The target is a thioesterase from a Bacteroidota bacterium; the sequence shown may be one domain of it.

Target sequence: MRDAKRTSETQGHAGSRKDGNRREHEKGDIIVKEMLEADAFSRWLGIQVKEIGKGAAKLSCVIRKEMTNGFDVVHGGVLFSLADSALAFAAASTGRKALTLESSISFLKPVYAGAKLTIVTESVREGKRVGHYLVRIFLQNGDLAALFKGSVLYTSEPVLPPS

Starting nanobody, numbered sequentially along the chain: QVQLQESGGGLVQAGGSLRLTCALSERISKDYTLGWFRQPPGKEREFVASLALLADLTHYTDSVKGRFTISRDNAENTLYLQMNSLKTEDTAVYYCAARRRPGGSDPELYDYWGQGTQVTVSS

Predicted starting complex, target first:
């Protein structure tokens, strides 16, 4: 029926009364889909996008045996990379090109092959030029495996080129 | 401070079902973890199930897996525990609990507790 999502609180007729949240969600989905299609590394990690919102991303990933270190625990770089992709997707979903300024990660619980992880972003502070995000990586039982904080510098350029 | 109140306990025959309800006094942010715990007669309080809101992840202790379901109604600000195929060993006082952080099955991590509701399963 209706193609793209719009919404809604007023609904229209010929007017452009689309729901700002739904339109924003749809743009973020397009942006992240294109980013993931062009990002062979994120696809090699096995990232699955579960939800995209304005300044928000939720991903999943299953840890493979080849991702573990000599102690049979996932390499910290894998967890860092998952969080880094989540940060990039969340920042880009705001519609603006962003450059990472700083990131750090704390490893809170060991993660082993076969673990299904859920990676969730939270925009903590969104300024005109700088955005601050937390990224949490959860084990299936709800325990927090890693906590990541990153900041980005927004450019004035849109992520999607104007048509 | 969030306040929790359980209801829906009672006497049920083995094999039966009950649905426990936990009313929360206020809306909570999605960084909360909600849980159900139980204290069997003469035993310490033990973990039953949890729901990590931010990640939308559920977790169950092995003895209830497949029989119990934790869920939430956001519109009514209510947590549920659907208990099916009840066994006499499920007899306990059941508590709902909340924590404004990720995790877990450890009751000492939970900050807010209800007063408990008795569930008695007869053979």
């Amino acid at each position: 029926m209706r193609d793209a999502k719009r919404t809604s609180e007023t609904q229209g007729h010929a007017g452009s009364r689309k729901d700002g949240n739904r339109r924003e969600h749809e743009k973020g989905d397009i942006i992240v889909k294109e980013m993931l299609e062009a990002d062979a590394f994120s696809r090699w990690l096995g990232i699955q996008v579960k939800e995209i919102g304005k300044g928000a991303a939720k991903l999943s990933c299953v840890i493979r045996k080849e991702m573990t270190n000599g102690f049979d625990v996932v390499h910290g770089g894998v967890l860092f990379s998952l969080a880094d992709s989540a940060l990039a997707f969340a920042a880009a979903s705001t519609g603006r090109k962003a450059l990472t300024l700083e990131s750090s990660i704390s490893f809170l619980k060991p993660v082993y092959a076969g673990a299904k992880l859920t990676i969730v972003t939270e925009s903590v502070r969104e300024g005109k030029r700088v955005g601050h995000y937390l990224v949490r990586i959860f084990l299936q039982n709800g325990d927090l495996a890693a906590l990541f904080k990153g900041s980005v510098l927004y450019t004035s350029e849109p992520v999607l080129p104007p048509s | 401070q969030v306040q929790l109140q359980e209801s829906g306990g009672g006497l049920v025959q083995a094999g039966g079902s009950l649905r426990l309800t936990c009313a929360l006094s206020e809306r909570i942010s999605k960084d909360y973890t909600l849980g159900w715990f139980r204290q069997p007669p003469g035993k310490e309080r033990e973990f039953v199930a949890s729901l990590a809101l931010l990640a939308d992840l559920t977790h169950y202790t092995d003895s209830v897996k497949g029989r119990f379901t934790i869920s939430r109604d956001n519109a009514e600000n209510t947590l549920y525990l659907q208990m099916n195929s009840l066994k006499t060993e499920d007899t306990a006082v059941y508590y709902c609990a909340a924590r404004r952080r990720p995790g877990g099955s450890d009751p000492e991590l939970y900050d807010y507790w209800g007063q408990g509701t008795q569930v008695t399963v007869s053979s």

Every effect on binding described here comes from a computed interface score, and the structures are likewise models; nothing was measured at the bench.

The first variant carried Leu57Pro, in CDR2 of the binder. Leu57 had rested against Gln140 of the target. The binder bearing Leu57Pro was predicted to underperform the starting design by a wide margin. The model no longer placed the binder with confidence, so no new contacts could be read. Proline is shorter and more rigid than leucine, which may have cost both the side-chain contact and the shape of the loop.

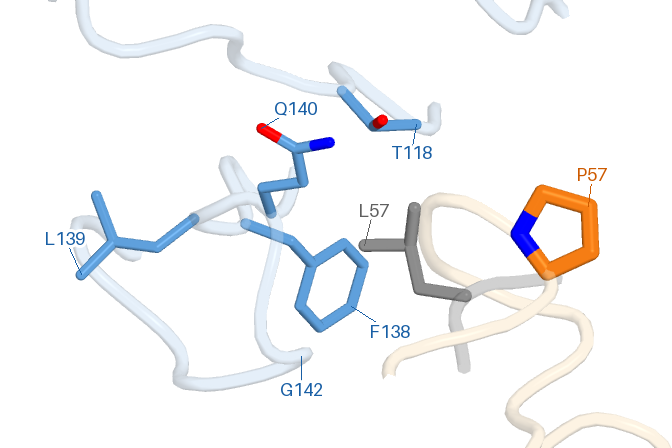
Close-up of Leu57Pro, with the old side chain in gray, the new one in orange and target residues Thr118, Phe138, Leu139, Gln140 and Gly142 in blue. Only one of the repeated predictions is pictured each time, with dashes for its possible hydrogen bonds; the text goes by what most predictions agree on, which may be fewer bonds.

The next variant carried Gly103Arg, in CDR3. Gly103 had formed a backbone-to-backbone hydrogen bond with Gly142 of the target. Predicted affinity class for Gly103Arg: severely compromised, relative to the same starting design. Again no reliable placement emerged. A likely reason is bulk: arginine puts a long, charged side chain where glycine had none.

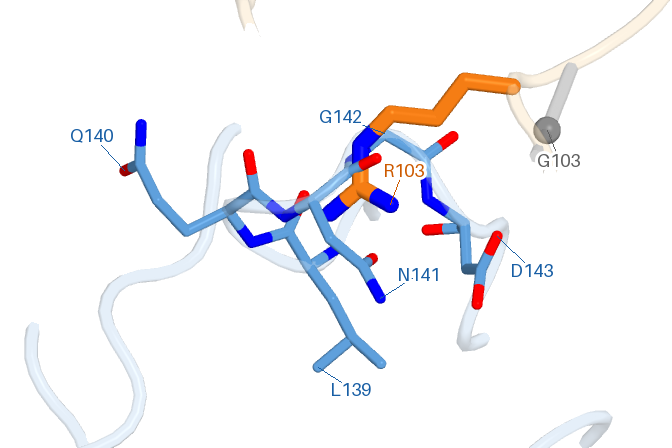
Close-up of Gly103Arg, laid onto the earlier design's pose, with target residues Leu139, Gln140, Asn141, Gly142 and Asp143.

Two CDR2 changes were then made together, Leu54Thr and Asp56Tyr. Leu54 had lain against Val120, Arg136 and Phe138 of the target, while Asp56 had only grazed the target's Lys58. The pair is worth a look, because it was predicted to impair binding to the target severely. The modelled complex lost its dependable pose. Threonine offers less greasy surface to Val120 and Phe138, and tyrosine removes a negative charge near a lysine; either could have contributed, and the variant does not separate them.

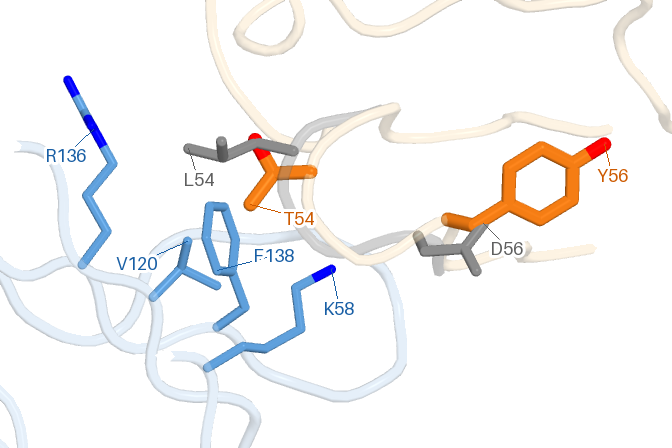
Close-up of Leu54Thr and Asp56Tyr, laid onto the earlier design's pose, with target residues Lys58, Val120, Arg136 and Phe138.

Position 57 was changed again, this time as Leu57Gly. In the working design, still the starting nanobody, Leu57 lay against the target's Gln140. Introduced into this binder, Leu57Gly was predicted to be a large setback for binding. No trustworthy set of contacts remained. Glycine has no side chain to replace the leucine's contact, and it also makes a loop more flexible, so the loss probably reflects one or both.

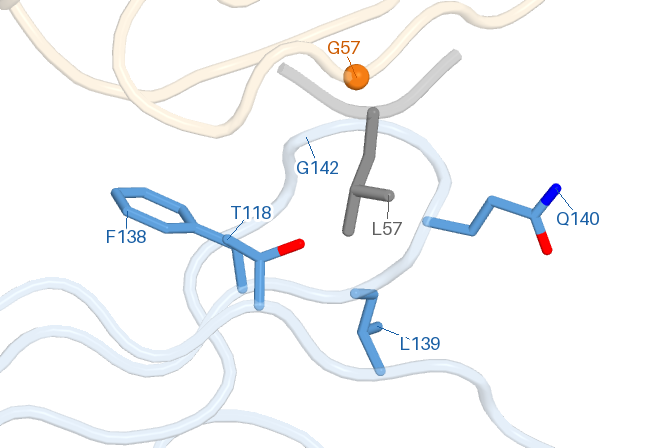
Close-up of Leu57Gly, with target residues Thr118, Phe138, Leu139, Gln140 and Gly142.

The following variant carried Ala52Val, also in CDR2. Ala52 had made only slight contact with Gly142 of the target. The binder bearing Ala52Val was predicted to outperform the starting design, and it became the working design. Val52 now sat against both Phe138 and Gly142, although Pro102 of the binder gave up its contact with the target's Leu144. The larger nonpolar side chain probably covered more of Phe138 than alanine could.

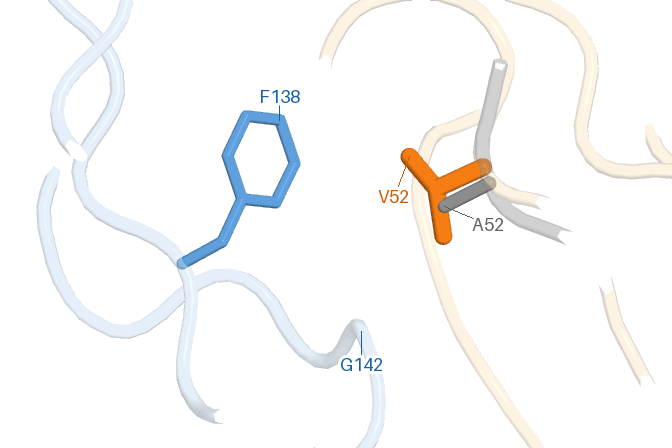
Close-up of Ala52Val, with target residues Phe138 and Gly142.

On that new background, Asp56Gly in CDR2 was combined with Pro102Ser in CDR3. Asp56 had touched the target's Lys58 lightly, and Pro102 had rested on Phe138. Predicted affinity class for Asp56Gly with Pro102Ser: compromised, so the working design was kept. Both replaced residues held contact with the same target residues, but Leu57 moved its contact from Gln140 to Phe138. Losing the acidic side chain near Lys58 may have removed a favorable charge attraction, though the two changes were not tested apart.

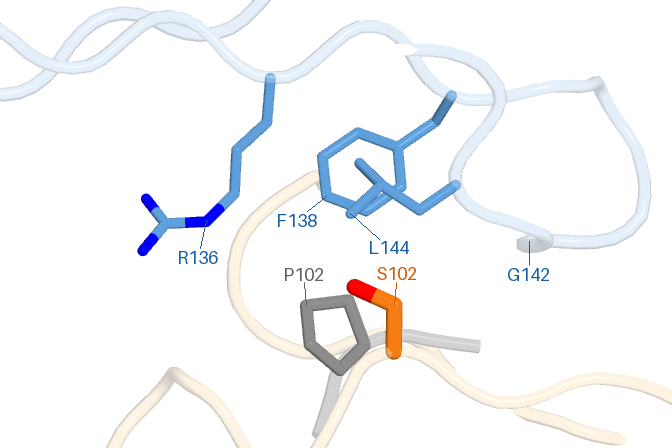
Close-up of Pro102Ser, with target residues Arg136, Phe138, Gly142 and Leu144.

Next came Gly104Ser in CDR3. The backbone of Gly104 had hydrogen-bonded to Asp143 of the target. Gly104Ser is worth a look, because it was predicted not to move binding to the target appreciably; the working design stayed as it was. Ser104 made only light contact with Asn141 and Asp143, and the hydrogen bond was no longer seen. Serine is small, which may be why the site accommodated it.

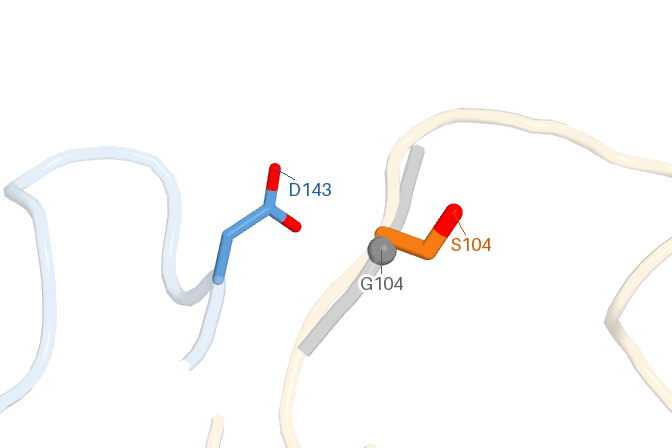
Close-up of Gly104Ser, with target residue Asp143.

Two CDR2 residues were then changed together, Leu57Phe and His59Val. Leu57 had been in contact with the target's Gln140, and His59 with its Asn141. Introduced into this binder, the pair was predicted to be a large setback for binding. The model offered no placement firm enough to interpret. Phenylalanine is bulkier than leucine, and valine lacks histidine's polar ring beside the polar Asn141, but the variant cannot say which change mattered more.

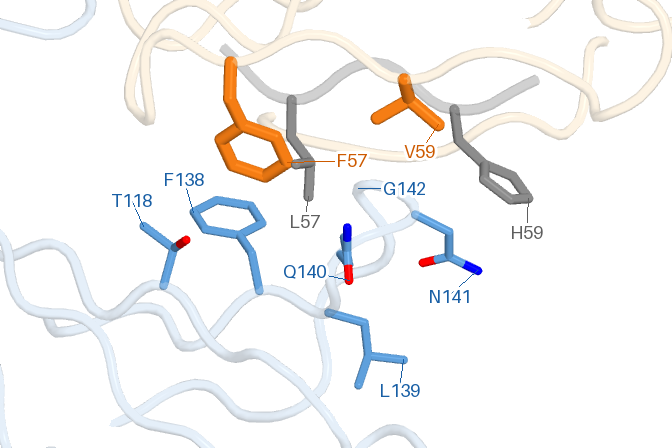
Close-up of Leu57Phe and His59Val, with target residues Thr118, Phe138, Leu139, Gln140, Asn141 and Gly142.

The next change was Arg101Tyr, in CDR3. Arg101 had made no lasting contact with the target. The binder bearing Arg101Tyr was predicted to outperform the working design and replaced it. Tyr101 made no lasting contact either. Around it, Pro102 regained Leu144, and Leu57 exchanged Gln140 for Phe138. The contacts do not directly explain the gain; an indirect effect through neighboring residues is possible.

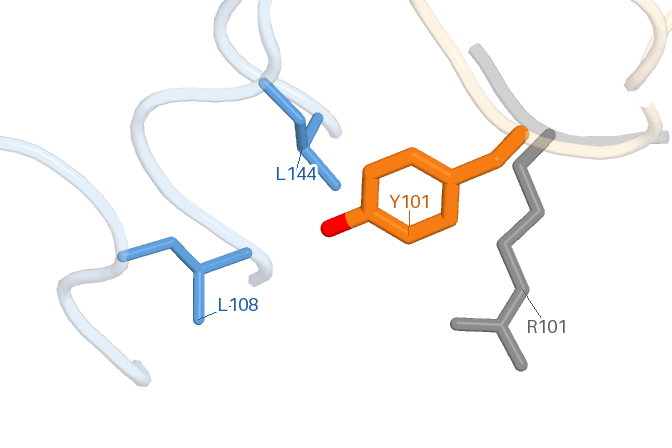
Close-up of Arg101Tyr, with target residues Leu108 and Leu144.

Leu57Gly was then repeated on this updated background, where Leu57 lay against the target's Phe138 rather than Gln140. Predicted affinity class for Leu57Gly: severely compromised, and the working design was retained. As before, the pose could not be trusted. The loss of leucine's nonpolar side chain remains the simplest explanation, whichever target residue it had been touching.

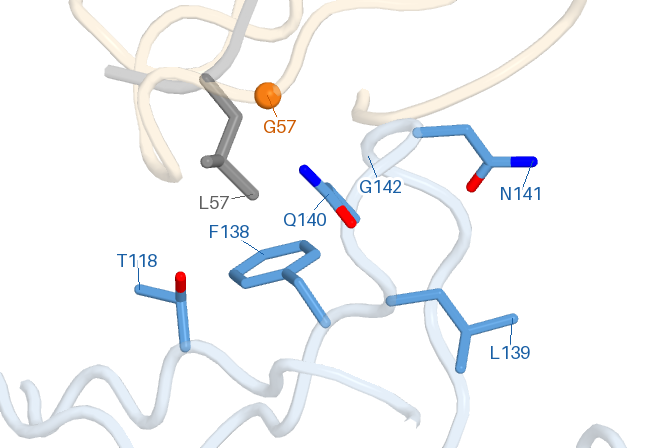
Close-up of Leu57Gly on the updated design, with target residues Thr118, Phe138, Leu139, Gln140, Asn141 and Gly142.

The variant after that joined Ser29Asn in CDR1 to Pro102Tyr in CDR3. Ser29 had no steady contact with the target, whereas Pro102 had rested on Phe138 and Leu144. The pair is worth a look, because it was predicted to improve binding to the target, and both changes were carried forward. Tyr102 kept Phe138 and Leu144 and added Arg136, with a hydrogen bond as well as packing; Leu57 returned from Phe138 to Gln140. Asn29 still touched nothing steadily. Tyrosine's larger, aromatic and partly polar side chain plausibly accounts for the new contacts, but the share of the gain due to each change is unknown.

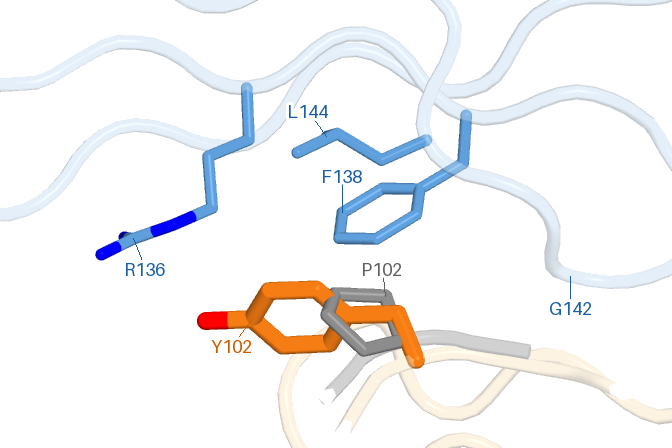
Close-up of Pro102Tyr, with target residues Arg136, Phe138, Gly142 and Leu144.

Ala55Gln and Leu57Ile, both in CDR2, followed as a pair. Ala55 had hydrogen-bonded through its backbone to the target's Lys58 and had also lain on Phe138; Leu57 had contacted Gln140. Introduced into this binder, the two changes were predicted to be a large setback for binding. No dependable interface was modelled. Glutamine is larger and more polar than alanine, a poor match for Phe138, but the contribution of isoleucine cannot be excluded.

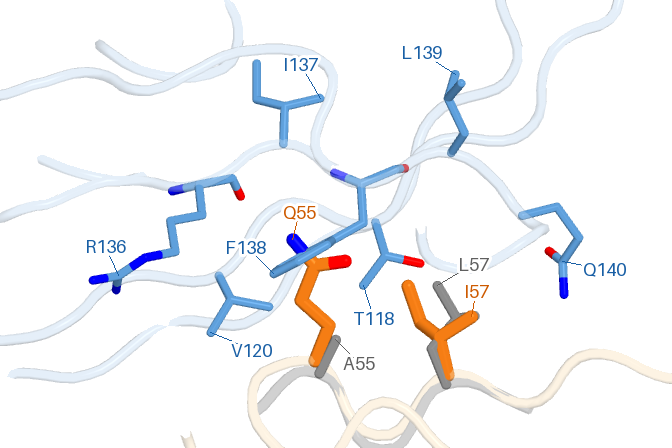
Close-up of Ala55Gln and Leu57Ile, laid onto the earlier design's pose, with target residues Thr118, Val120, Arg136, Ile137, Phe138, Leu139 and Gln140.

Ser50Arg came next, at a CDR2 position where serine had only brushed the target's Asn141. The binder bearing Ser50Arg was predicted to underperform the working design by a wide margin. Confidence in the binder's placement was lost, leaving no contacts to compare. Arginine's length and charge were probably too much for a spot previously filled by a small, neutral residue.

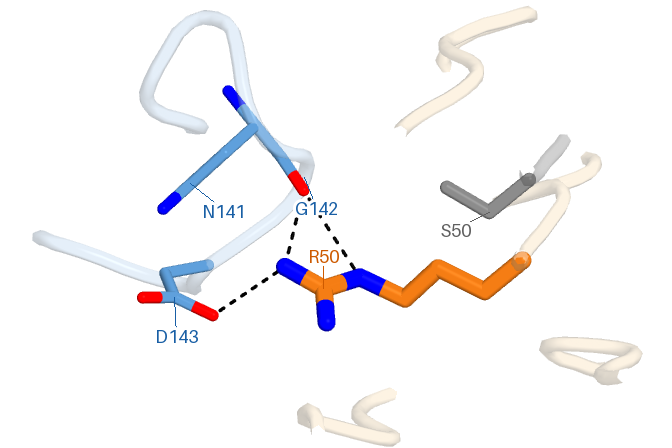
Close-up of Ser50Arg, with target residues Asn141, Gly142 and Asp143.

The next variant, Leu57Asp, put an acidic residue where leucine had rested on the target's Gln140. Predicted affinity class for Leu57Asp: severely compromised. The working design was unchanged, and the variant's pose was too uncertain to read. Aspartate is shorter than leucine and charged, so it probably could not replace the nonpolar contact.

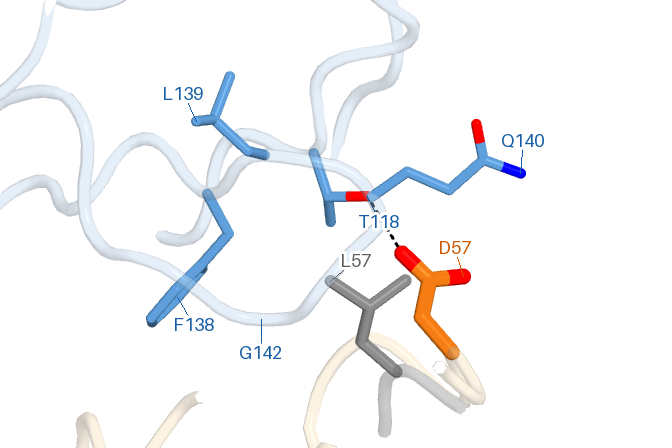
Close-up of Leu57Asp, with target residues Thr118, Phe138, Leu139, Gln140 and Gly142.

Gly103Arg was also revisited on the improved background. Gly103 now made light contact with Asn141, Gly142 and Asp143 of the target. Gly103Arg is worth a look, because it was predicted to impair binding to the target severely. This time contacts could be read: Arg103 grazed Gly142 and Asp143, Leu57 gained Phe138, and Leu54 lost it. The bulky arginine may have shifted the loops against each other.

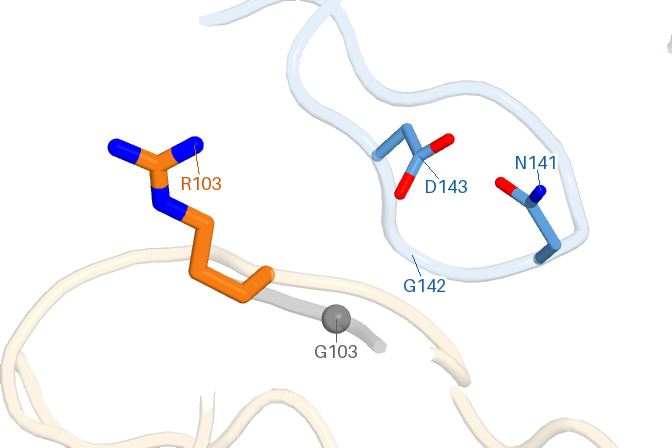
Close-up of Gly103Arg on the updated design, with target residues Asn141, Gly142 and Asp143.

The last variant carried Leu57Ala, again replacing the leucine that lay against the target's Gln140. Introduced into this binder, Leu57Ala was predicted to be a large setback for binding. The model did not settle on a convincing pose. Alanine is nonpolar but much smaller, which suggests that nonpolar character alone was not enough here.

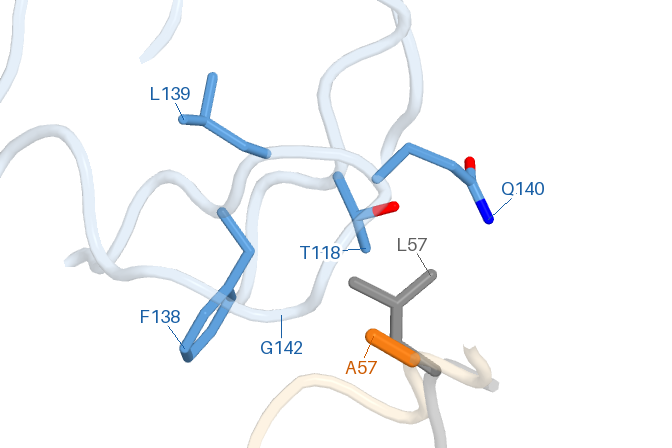
Close-up of Leu57Ala, laid onto the earlier design's pose, with target residues Thr118, Phe138, Leu139, Gln140 and Gly142.

The best design overall was therefore the one carrying Ser29Asn, Ala52Val, Arg101Tyr and Pro102Tyr. It was predicted to bind far better than the starting nanobody, with moderate confidence in its modelled interface.

Final design: QVQLQESGGGLVQAGGSLRLTCALSERINKDYTLGWFRQPPGKEREFVASLVLLADLTHYTDSVKGRFTISRDNAENTLYLQMNSLKTEDTAVYYCAARRYYGGSDPELYDYWGQGTQVTVSS

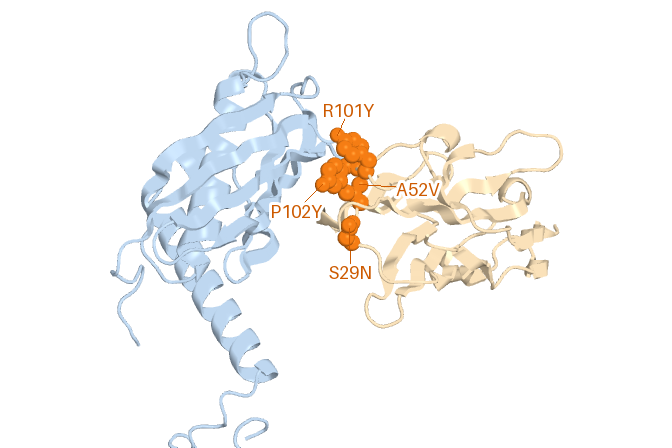
The whole final complex, with the target in pale blue, the binder in pale orange and the side chains that differ from the start as orange spheres.

For this target, the predictions favor a nonpolar CDR2 surface against Phe138, flanked by residues that reach Arg136, Gln140 and Asn141. Leucine at position 57 is the firmest requirement: proline, glycine, aspartate and alanine each failed badly alone, and phenylalanine and isoleucine did so alongside other changes. Its few contacts do not fully explain that sensitivity. Valine suits position 52, where it covers Phe138 and Gly142. Leucine at 54 and a small residue at 55 appear worth keeping, although both were tested only in pairs.

In CDR3, the predictions favor a large aromatic residue with some polarity at position 102, where tyrosine reaches Arg136, Phe138 and Leu144; that gain came together with Ser29Asn. Tyrosine at 101 also helped, for reasons the contacts leave open. Position 103 should stay glycine rather than take arginine, which failed on both backgrounds, and arginine is equally unwelcome at position 50. Position 104 tolerates serine. What to avoid, then, is long charged side chains at the tight spots near Asn141 and Gly142, and any trimming of the leucine at 57.